A lysine rises from a beta strand, with histidines nearby and acidic residues to either side. That is our site on the target, the ribosome-associated translation inhibitor RaiA from a Candidatus Woesearchaeota archaeon.

Here is the target sequence: MKLTQPIIQYYGLEDLSAIDQATVKKISADYHKKIQRSLGKQTSLKVHIKTHDTEGKKRKYSVVLTAVAADRTFTSHLADWDINRALHKTFKYLDREILKKKRPEDVGIGGKSQRGWPKKKK

And here is the starting antibody Fv: VH: EVQLQQSGAELVKPGSSVKISCKTSGDSFTRYRMNWVKQSHGKSLEWIGNIRPRIGTTRYNQKFKGKATLTVDKSSSTAYIQLNSLTSEDSAVYYCARESWTDEPPFVDYFDYWGQGTTLTVSS VL: DIVMTQSPASLSASVGDTVTITCRASEFILFDLTWYQQKQGGSPQLLVYAASKLADAVPSRFSGSGSGTQFSLKINRLQPEDFGTYYCQHDWIDSVAFGGGTKLEIK

The predicted pose of the binder on its target:
């Protein structure tokens, strides 16, 4: 029985160490709070991680983020040799995409109106 | 030249198990996930699952959990699929397919080389 | 799970025609869409990846387009060697699915 549906869904974590899985969840939760504040709406987030084996037993991590708020979908996709760097880069790019398309009704903590700043005009 | 060579056709009885092999030559075996695909006569392709040879992690289509088991032998550059509790519905051609990826945007994965296919016939 | 809906299921066309095959994903998959061609008696072969990039040695009369959830494969100046079955596929992290296929028959 499903008691709650997580608002952040993770895919591909089984290829990561337990420490890296915990780090991905922590970073994603922190950015999710910021994104939700920026949009002023409940925002779902999908975190997709694909691990690619390369020469010399190195790994490259592909990160895809999909954020959905009301009727709007935002996505970003980057890769890096370090999972933490990949995740941070991909979230930062996602934030830039959201800012480019921000509408007046979108309100975040950093964009919270000051006392006396009108939100609507007559 | 990269080649994926599969084991030969199998004719088996219901209730038994079979193990199909897929040997990679001409490139690194451990760099690429190996996928398995089922094609029943006159029907579409069905993804069964994949395996990451370097560490052995697997992913399965929910439909095939309990039916299929994917393994590898790194020393022989060979991937395997074992199919259990066979019925006539398991009769099909089974393909292995190597998963490659793009290293620059757009980042995608795709199957660049396929085995020749292994026909499995399950009959009483 | 992401469902790939491919249409039409079958298509008859004459040599020289232009045909378009479509593929729809039930969820947003960005550009993670691949087209394969399977000739009778053979294995699938890579045709288009990343929605629009042609695999090596694929003739330029083939083109892929689309993003997000809607994708198309177009074949210009259809040749006799182009008949067979075409499949779209996504490999969108941890999951792979194929469309139902489009059987292209030359008449």
């Amino acid at each position: 029985m499903k008691l709650t549906q997580p608002i952040i869904q993770y895919y591909g974590l089984e290829d990561l160490s337990a420490i890296d899985q915990a780090t991905v969840k922590k970073i994603s939760a922190d950015y999710h709070k910021k994104i939700q504040r920026s949009l002023g709406k409940q925002t779902s987030l999908k975190v997709h991680i694909k691990t690619h084996d390369t020469e010399g037993k190195k790994r490259k991590y592909s990160v895809v983020l999909t954020a959905v708020a009301a009727d709007r979908t935002f996505t970003s996709h980057l890769a890096d040799w370090d999972i933490n760097r990949a995740l941070h880069k991909t979230f930062k790019y996602l934030d830039r995409e959201i800012l480019k398309k921000k509408r007046p009704e979108d309100v975040g903590i950093g964009g919270k109106s000051q006392r006396g700043w009108p939100k609507k005009k007559k | 030249e990269v080649q994926l060579q599969q084991s030969g056709a199998e004719l088996v009885k219901p209730g038994s198990s079979v193990k199909i092999s897929c040997k990679t030559s001409g490139d690194s075996f451990t760099r690429y996930r190996m996928n398995w695909v089922k094609q029943s006569h006159g029907k579409s392709l069905e993804w069964i699952g994949n395996i990451r040879p370097r560490i052995g992690t697997t992913r399965y289509n929910q439909k095939f959990k309990g039916k299929a088991t994917l393994t590898v032998d790194k020393s022989s550059s060979t991937a395997y699929i074992q199919l259990n509790s066979l019925t006539s519905e398991d009769s099909a051609v089974y393909y292995c397919a190597r998963e490659s990826w793009t290293d620059e945007p757009p980042f995608v994965d795709y199957f660049d080389y396929w085995g020749q296919g292994t026909t499995l016939t399950v009959s009483s | 799970d992401i469902v790939m809906t491919q249409s039409p299921a079958s298509l008859s066309a004459s040599v020289g025609d232009t045909v378009t095959i479509t593929c729809r994903a039930s969820e947003f998959i960005l550009f993670d869409l691949t087209w394969y061609q399977q000739k009778q008696g053979g294995s699938p072969q890579l045709l288009v990846y990343a929605a629009s990039k042609l695999a090596d040695a694929v003739p330029s009369r083939f083109s892929g387009s689309g993003s997000g959830t809607q994708f198309s494969l177009k074949i210009n100046r259809l040749q006799p060697e182009d008949f067979g079955t075409y499949y779209c596929q996504h490999d969108w992290i941890d999951s792979v699915a194929f469309g139902g296929g489009t059987k292209l028959e030359i008449k």

Every structure and every effect on binding here comes from computation, not measurement. Numbering runs sequentially along each chain. Antibody residues are marked heavy or light, and the rest belong to the target.

The lysine is Lys50, and it starts out in salt bridges with heavy Glu99, heavy Asp109 and light Asp91. Heavy-chain arginines face Glu14 and Asp15 on a helix and Asp53 on a strand, while the light chain lies across the sheet.

We begin with heavy R52Y, in CDR-H2. The arginine bridges Asp15 and Asp53 and rests against Thr51. This mutation is expected to weaken the complex greatly. No reliable pose emerges, probably because a neutral ring cannot pair with those carboxylates. The starting design remains the current lead.

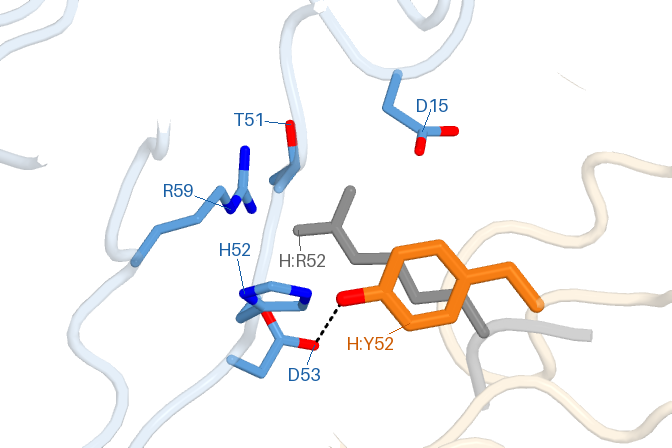
Heavy R52Y near Asp15, Thr51 and Asp53, with the old side chain gray, the new one orange and the target's residues blue. In every panel, a dashed line is a polar contact in that particular model; the discussion ignores those that don't recur across predictions.

The next candidate combines heavy D109Y with light W92E. The aspartate, in CDR-H3, pairs with Lys50 and hydrogen-bonds to His52; the tryptophan, in CDR-L3, covers His48 and Val64. This binder should bind far less avidly than the current lead, according to the prediction. Its placement is uncertain. Losing a salt bridge could be responsible, as could putting a charge against valine.

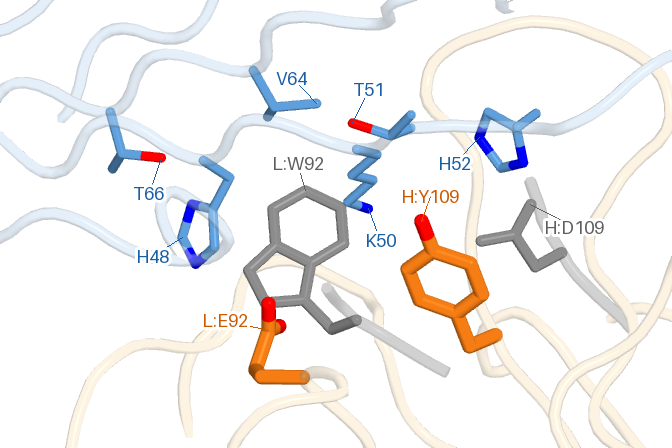
Heavy D109Y and light W92E near His48, Lys50, His52 and Val64.

Now take heavy R31N, in CDR-H1, where the arginine leans on Thr54. The mutation makes predicted binding about the same, and we leave it behind. Asparagine only grazes Asp53, Thr54 and Glu55, and CDR-H3 loses hydrogen bonds to His52 and His77. The arginine seems to contribute little in this setting.

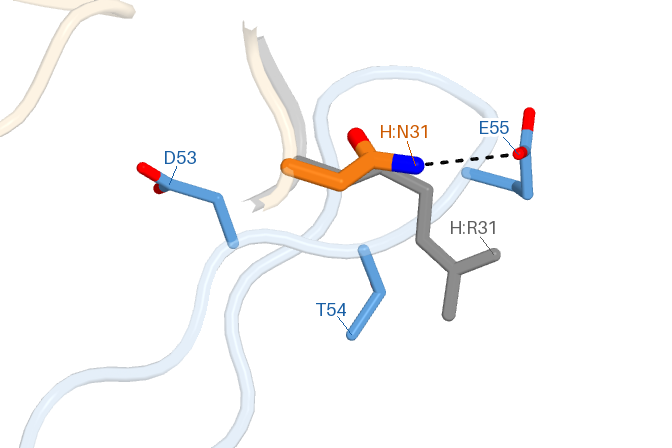
Heavy R31N beside Asp53, Thr54 and Glu55.

Heavy R33E comes paired with light L30V. The arginine, in CDR-H1, pairs with Asp15 and hydrogen-bonds to the Thr51 backbone; the leucine, in CDR-L1, just brushes Thr75 and His77. For modelled binding, the pair is very harmful, and no dependable pose appears. Repulsion between the new glutamate and Asp15 is plausible, though the mutations are not tested apart.

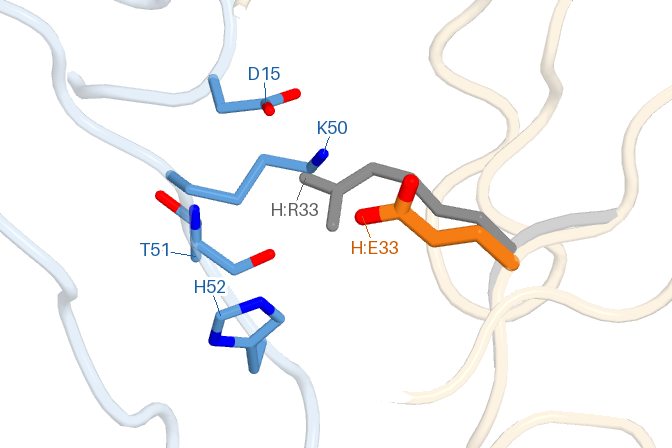
Heavy R33E laid onto the earlier design's pose, near Asp15, Lys50 and Thr51.

Consider heavy T30H, at a CDR-H1 threonine that scarcely reaches Asp53. It is expected to leave the complex essentially unchanged, and is not kept. Histidine is just as remote, although heavy Arg54 gains a hydrogen bond to the Gly56 backbone. The position probably lies too far out to matter much.

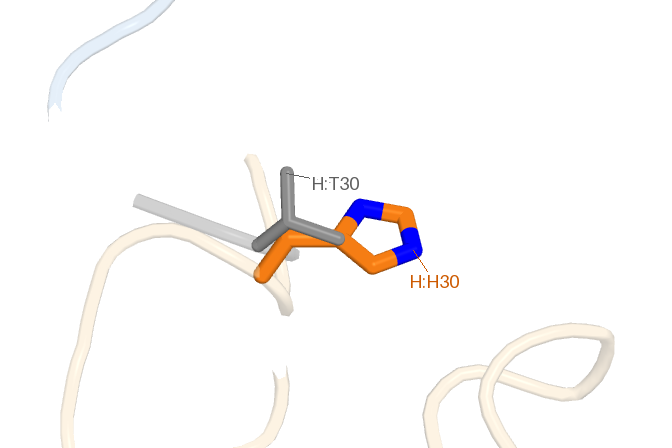
Heavy T30H, with no target residue close enough to be drawn.

Next come heavy R59P and light I93L. The arginine, in CDR-H2, forms salt bridges with Glu14 and Asp15; the isoleucine, in CDR-L3, sits on His48 and Val64. The predicted result is a binder that should hold the target more avidly, and it becomes the current lead. Proline makes no lasting contact, leucine lies against Tyr11 and His48, and light Asp94 gains a hydrogen bond to His48. A better-seated CDR-L3 may outweigh the lost salt bridges, but we cannot credit either mutation alone.

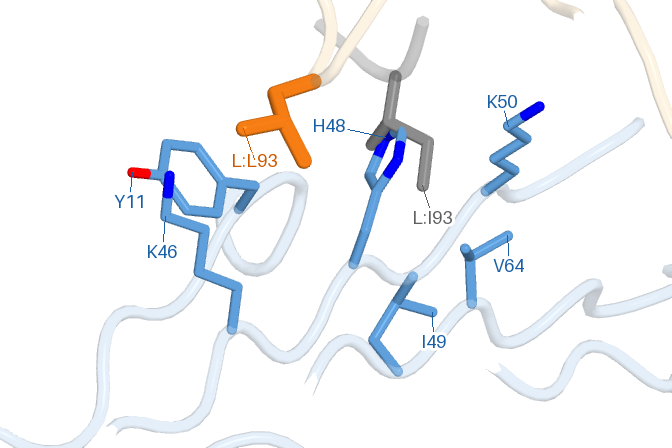
Light I93L among Tyr11, His48 and Val64.

On that background we try heavy R52A, at the arginine that spans Asp15 and Asp53 and also hydrogen-bonds to the Asp15 backbone. This makes computed binding much weaker. Alanine has no stable contact, and neighboring heavy Arg54 loses its hydrogen bonds to the Thr54 and Lys58 backbones. With tyrosine also faring badly, the long, positive side chain appears to be what counts.

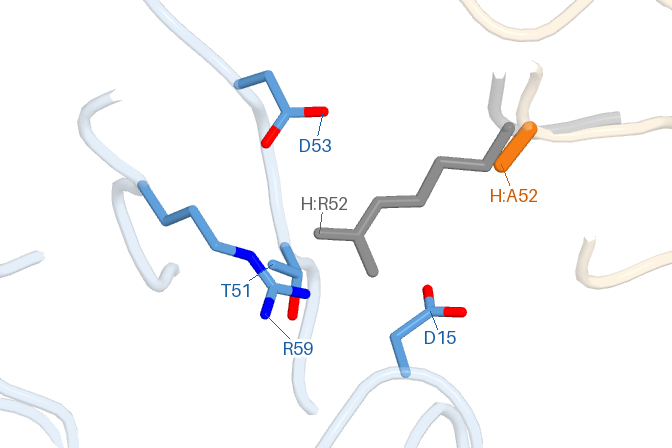
Heavy R52A near Asp15, Thr51 and Asp53.

Another candidate joins heavy V108W with light L93I. The valine, in CDR-H3, hardly meets Lys50, and the leucine rests on Tyr11 and His48. For predicted binding, the combination is severely harmful, with no convincing pose. The starting design accommodated this isoleucine, so I suspect crowding by tryptophan, but that is an inference.

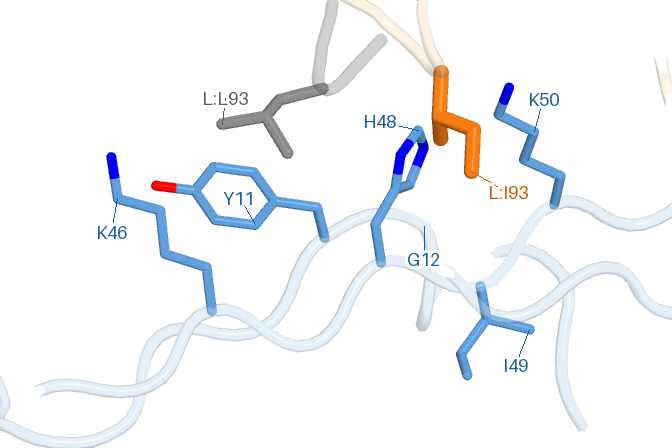
Light L93I laid onto the earlier design's pose, near Tyr11, His48 and Lys50.

Now we take heavy R33D with heavy R54Y. Heavy Arg33 pairs with Asp15, while heavy Arg54, in CDR-H2, pairs with Asp53 and hydrogen-bonds to the Thr54 and Lys58 backbones. Together they are expected to weaken the complex drastically. The pose is unresolved. Removing positive charge and adding a carboxylate probably suits this acidic patch poorly.

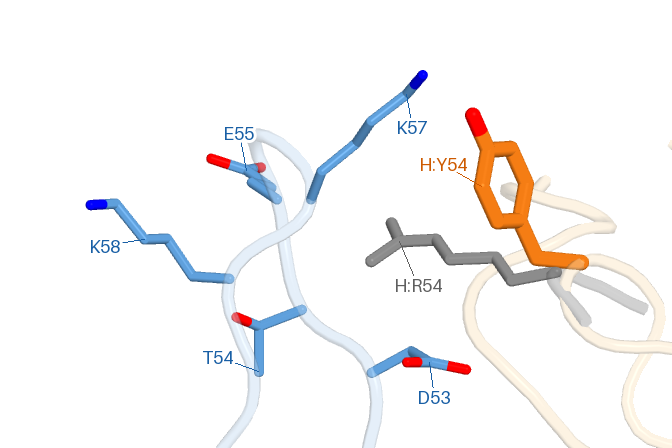
Heavy R54Y laid onto the earlier design's pose, near Asp53, Thr54 and Lys58.

Then we have heavy F107L with light L93Y. The phenylalanine, in CDR-H3, lies over His77, Leu78 and Ala79; the leucine contacts Tyr11 and His48. The model says this binder should bind much less avidly than the current lead. Heavy Leu107 shifts to His52, Lys60 and Ser62, and light Tyr93 turns toward Gly12 and hydrogen-bonds to Asp15. Light Asp94 loses its bond to His48. Both positions abandon their packing partners, and the new contacts apparently fail to compensate.

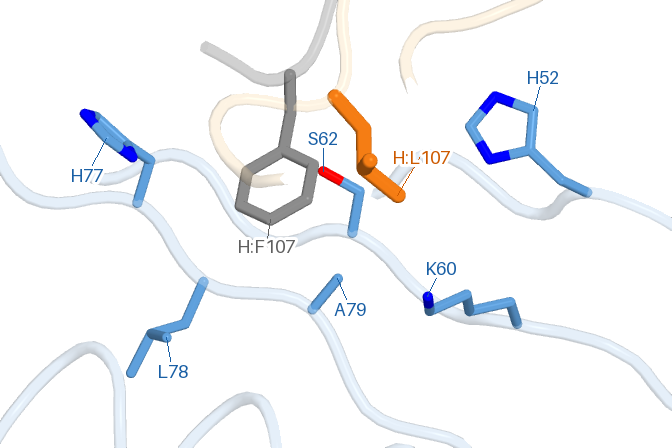
Heavy F107L among His52, Lys60, Ser62, His77, Leu78 and Ala79.

Our next pair is heavy D109E and light W92M. The aspartate engages Lys50 and His52, and the tryptophan rests on Val64. They make predicted binding roughly no different, and are not carried forward. Glutamate preserves the salt bridge and hydrogen bond, while methionine settles against His48 and bonds to it through its own backbone. Keeping an acid at one position and a nonpolar group at the other probably explains the tolerance.

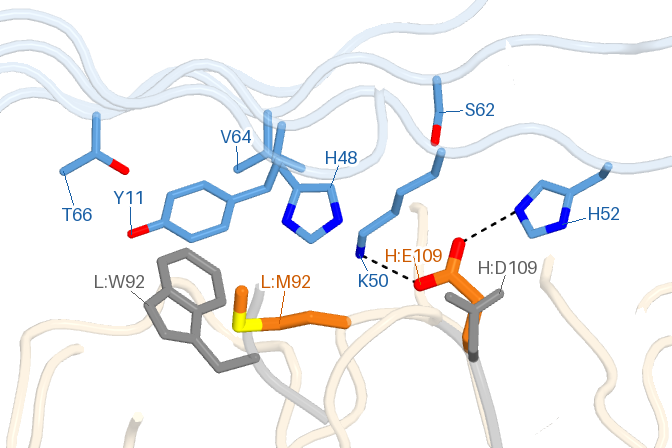
Heavy D109E and light W92M near His48, Lys50, His52 and Val64.

Here is heavy R54S, at the arginine that pairs with Asp53 and reaches the Thr54 and Lys58 backbones. For computed binding, it is beneficial, giving us a new current lead. Serine hydrogen-bonds to Asp53, heavy Arg52 gains a bond to the Thr51 backbone, and heavy Ile55 meets Asp15, though heavy Arg33 loses its salt bridge there. Perhaps the loop settles differently, but the contacts do not clearly explain the gain.

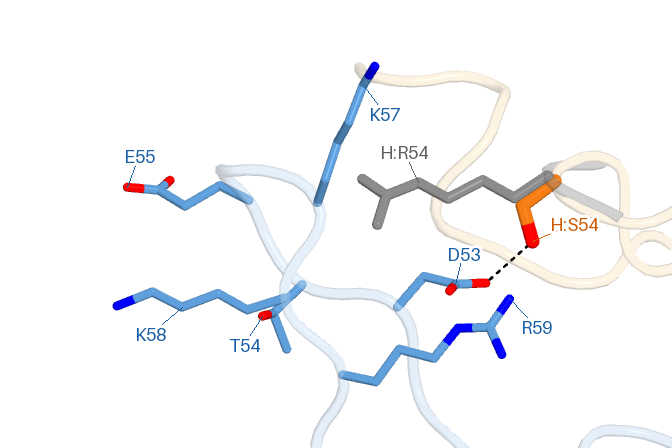
Heavy R54S near Asp53, Thr54 and Lys58.

We turn to heavy R52Y with heavy W101Y. The arginine still links Asp15 and Asp53, and the tryptophan, in CDR-H3, lies against His52 and Asp53. This pair is expected to weaken the complex sharply. Heavy Tyr52 hydrogen-bonds to the Thr51 and Asp53 backbones but supplies no salt bridge. Heavy Tyr101 stays on His52 and bonds to the Asp53 backbone. Given the earlier single mutations, losing the arginine could be explanation enough.

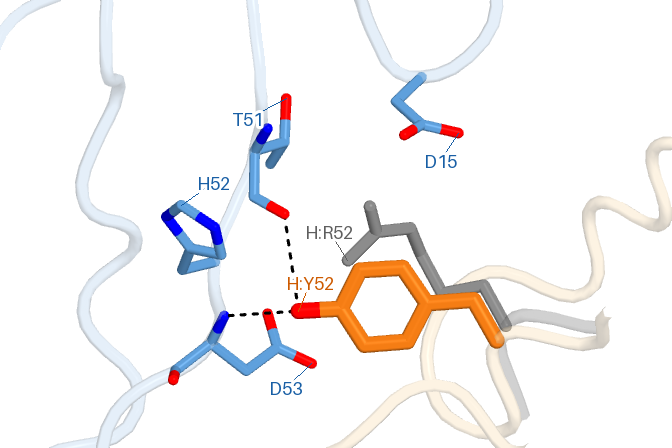
Heavy R52Y near Asp15, Thr51 and Asp53.

Heavy R31N returns, with the arginine now lying along Asp53, Thr54 and Glu55. This time the binder should, by prediction, bind less avidly than the current lead. Asparagine keeps only Asp53. The arginine covers more of the target in this background, which may be why the same mutation now has a cost.

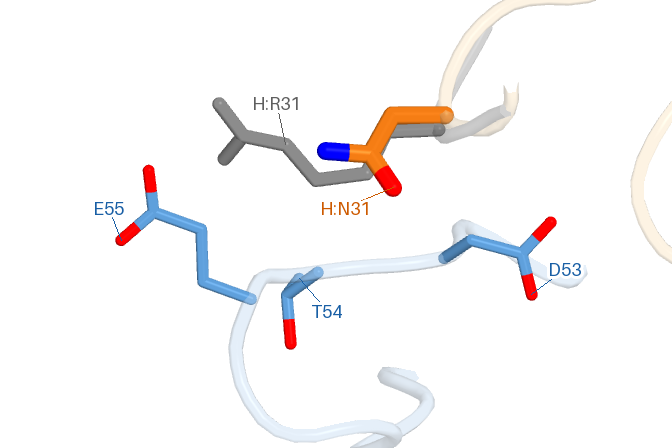
Heavy R31N alongside Asp53, Thr54 and Glu55.

Now combine heavy S54R with light L30R. The serine hydrogen-bonds to Asp53, and the leucine rests on Thr75. The pair makes predicted binding stronger, and both are kept. Heavy Arg54 recovers its salt bridge and backbone bonds, and heavy Arg33 pairs with Asp15 again. Light Arg30 stretches over Val64 and Thr75 to hydrogen-bond with His77. This candidate differs from the lead before R54S only by light L30R, so that mutation earns credit, probably for combining packing with a polar tip.

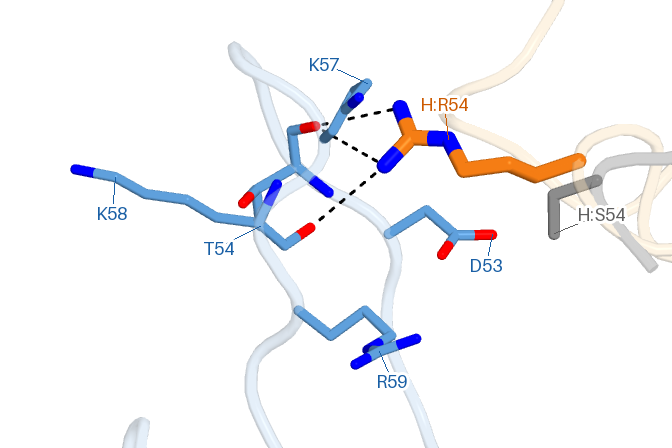
Heavy S54R near Asp53, Thr54, Lys57 and Lys58.

That is the best design overall, carrying heavy R59P, light I93L and light L30R. Its interface is confidently modelled, and its predicted binding is far better than at the start.

Here is its sequence: VH: EVQLQQSGAELVKPGSSVKISCKTSGDSFTRYRMNWVKQSHGKSLEWIGNIRPRIGTTPYNQKFKGKATLTVDKSSSTAYIQLNSLTSEDSAVYYCARESWTDEPPFVDYFDYWGQGTTLTVSS VL: DIVMTQSPASLSASVGDTVTITCRASEFIRFDLTWYQQKQGGSPQLLVYAASKLADAVPSRFSGSGSGTQFSLKINRLQPEDFGTYYCQHDWLDSVAFGGGTKLEIK

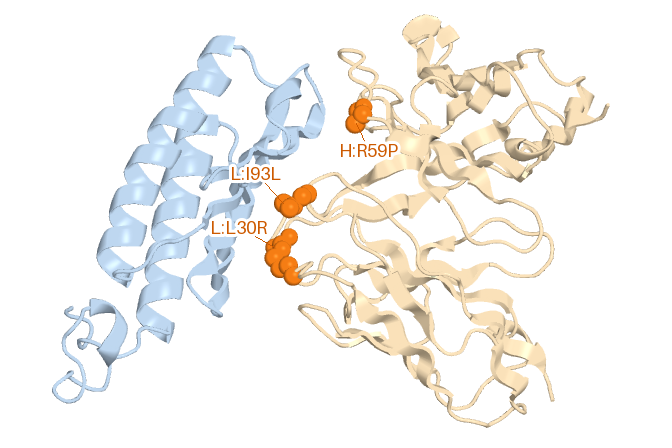
The whole final complex, target pale blue and binder pale orange, with side chains that differ from the start as orange spheres.

So what does this target want? Above all, the predictions favor arginine at heavy 52, between Asp15 and Asp53; avoid tyrosine or alanine there. They favor keeping arginine at heavy 31 and 33, and both designs with an acid at heavy 33 fare badly, though each has another mutation. Heavy 54 takes serine or arginine, and the salt bridges from heavy 59 appear dispensable.

Around Lys50, the predictions favor acids: glutamate at heavy 99, and aspartate or glutamate at heavy 109. Across the sheet, they favor phenylalanine at heavy 107, tryptophan or methionine at light 92, leucine at light 93, and arginine at light 30 reaching His77. On evidence from paired mutations only, they discourage bulky rings at heavy 108, heavy 109 and light 93, and an acid at light 92.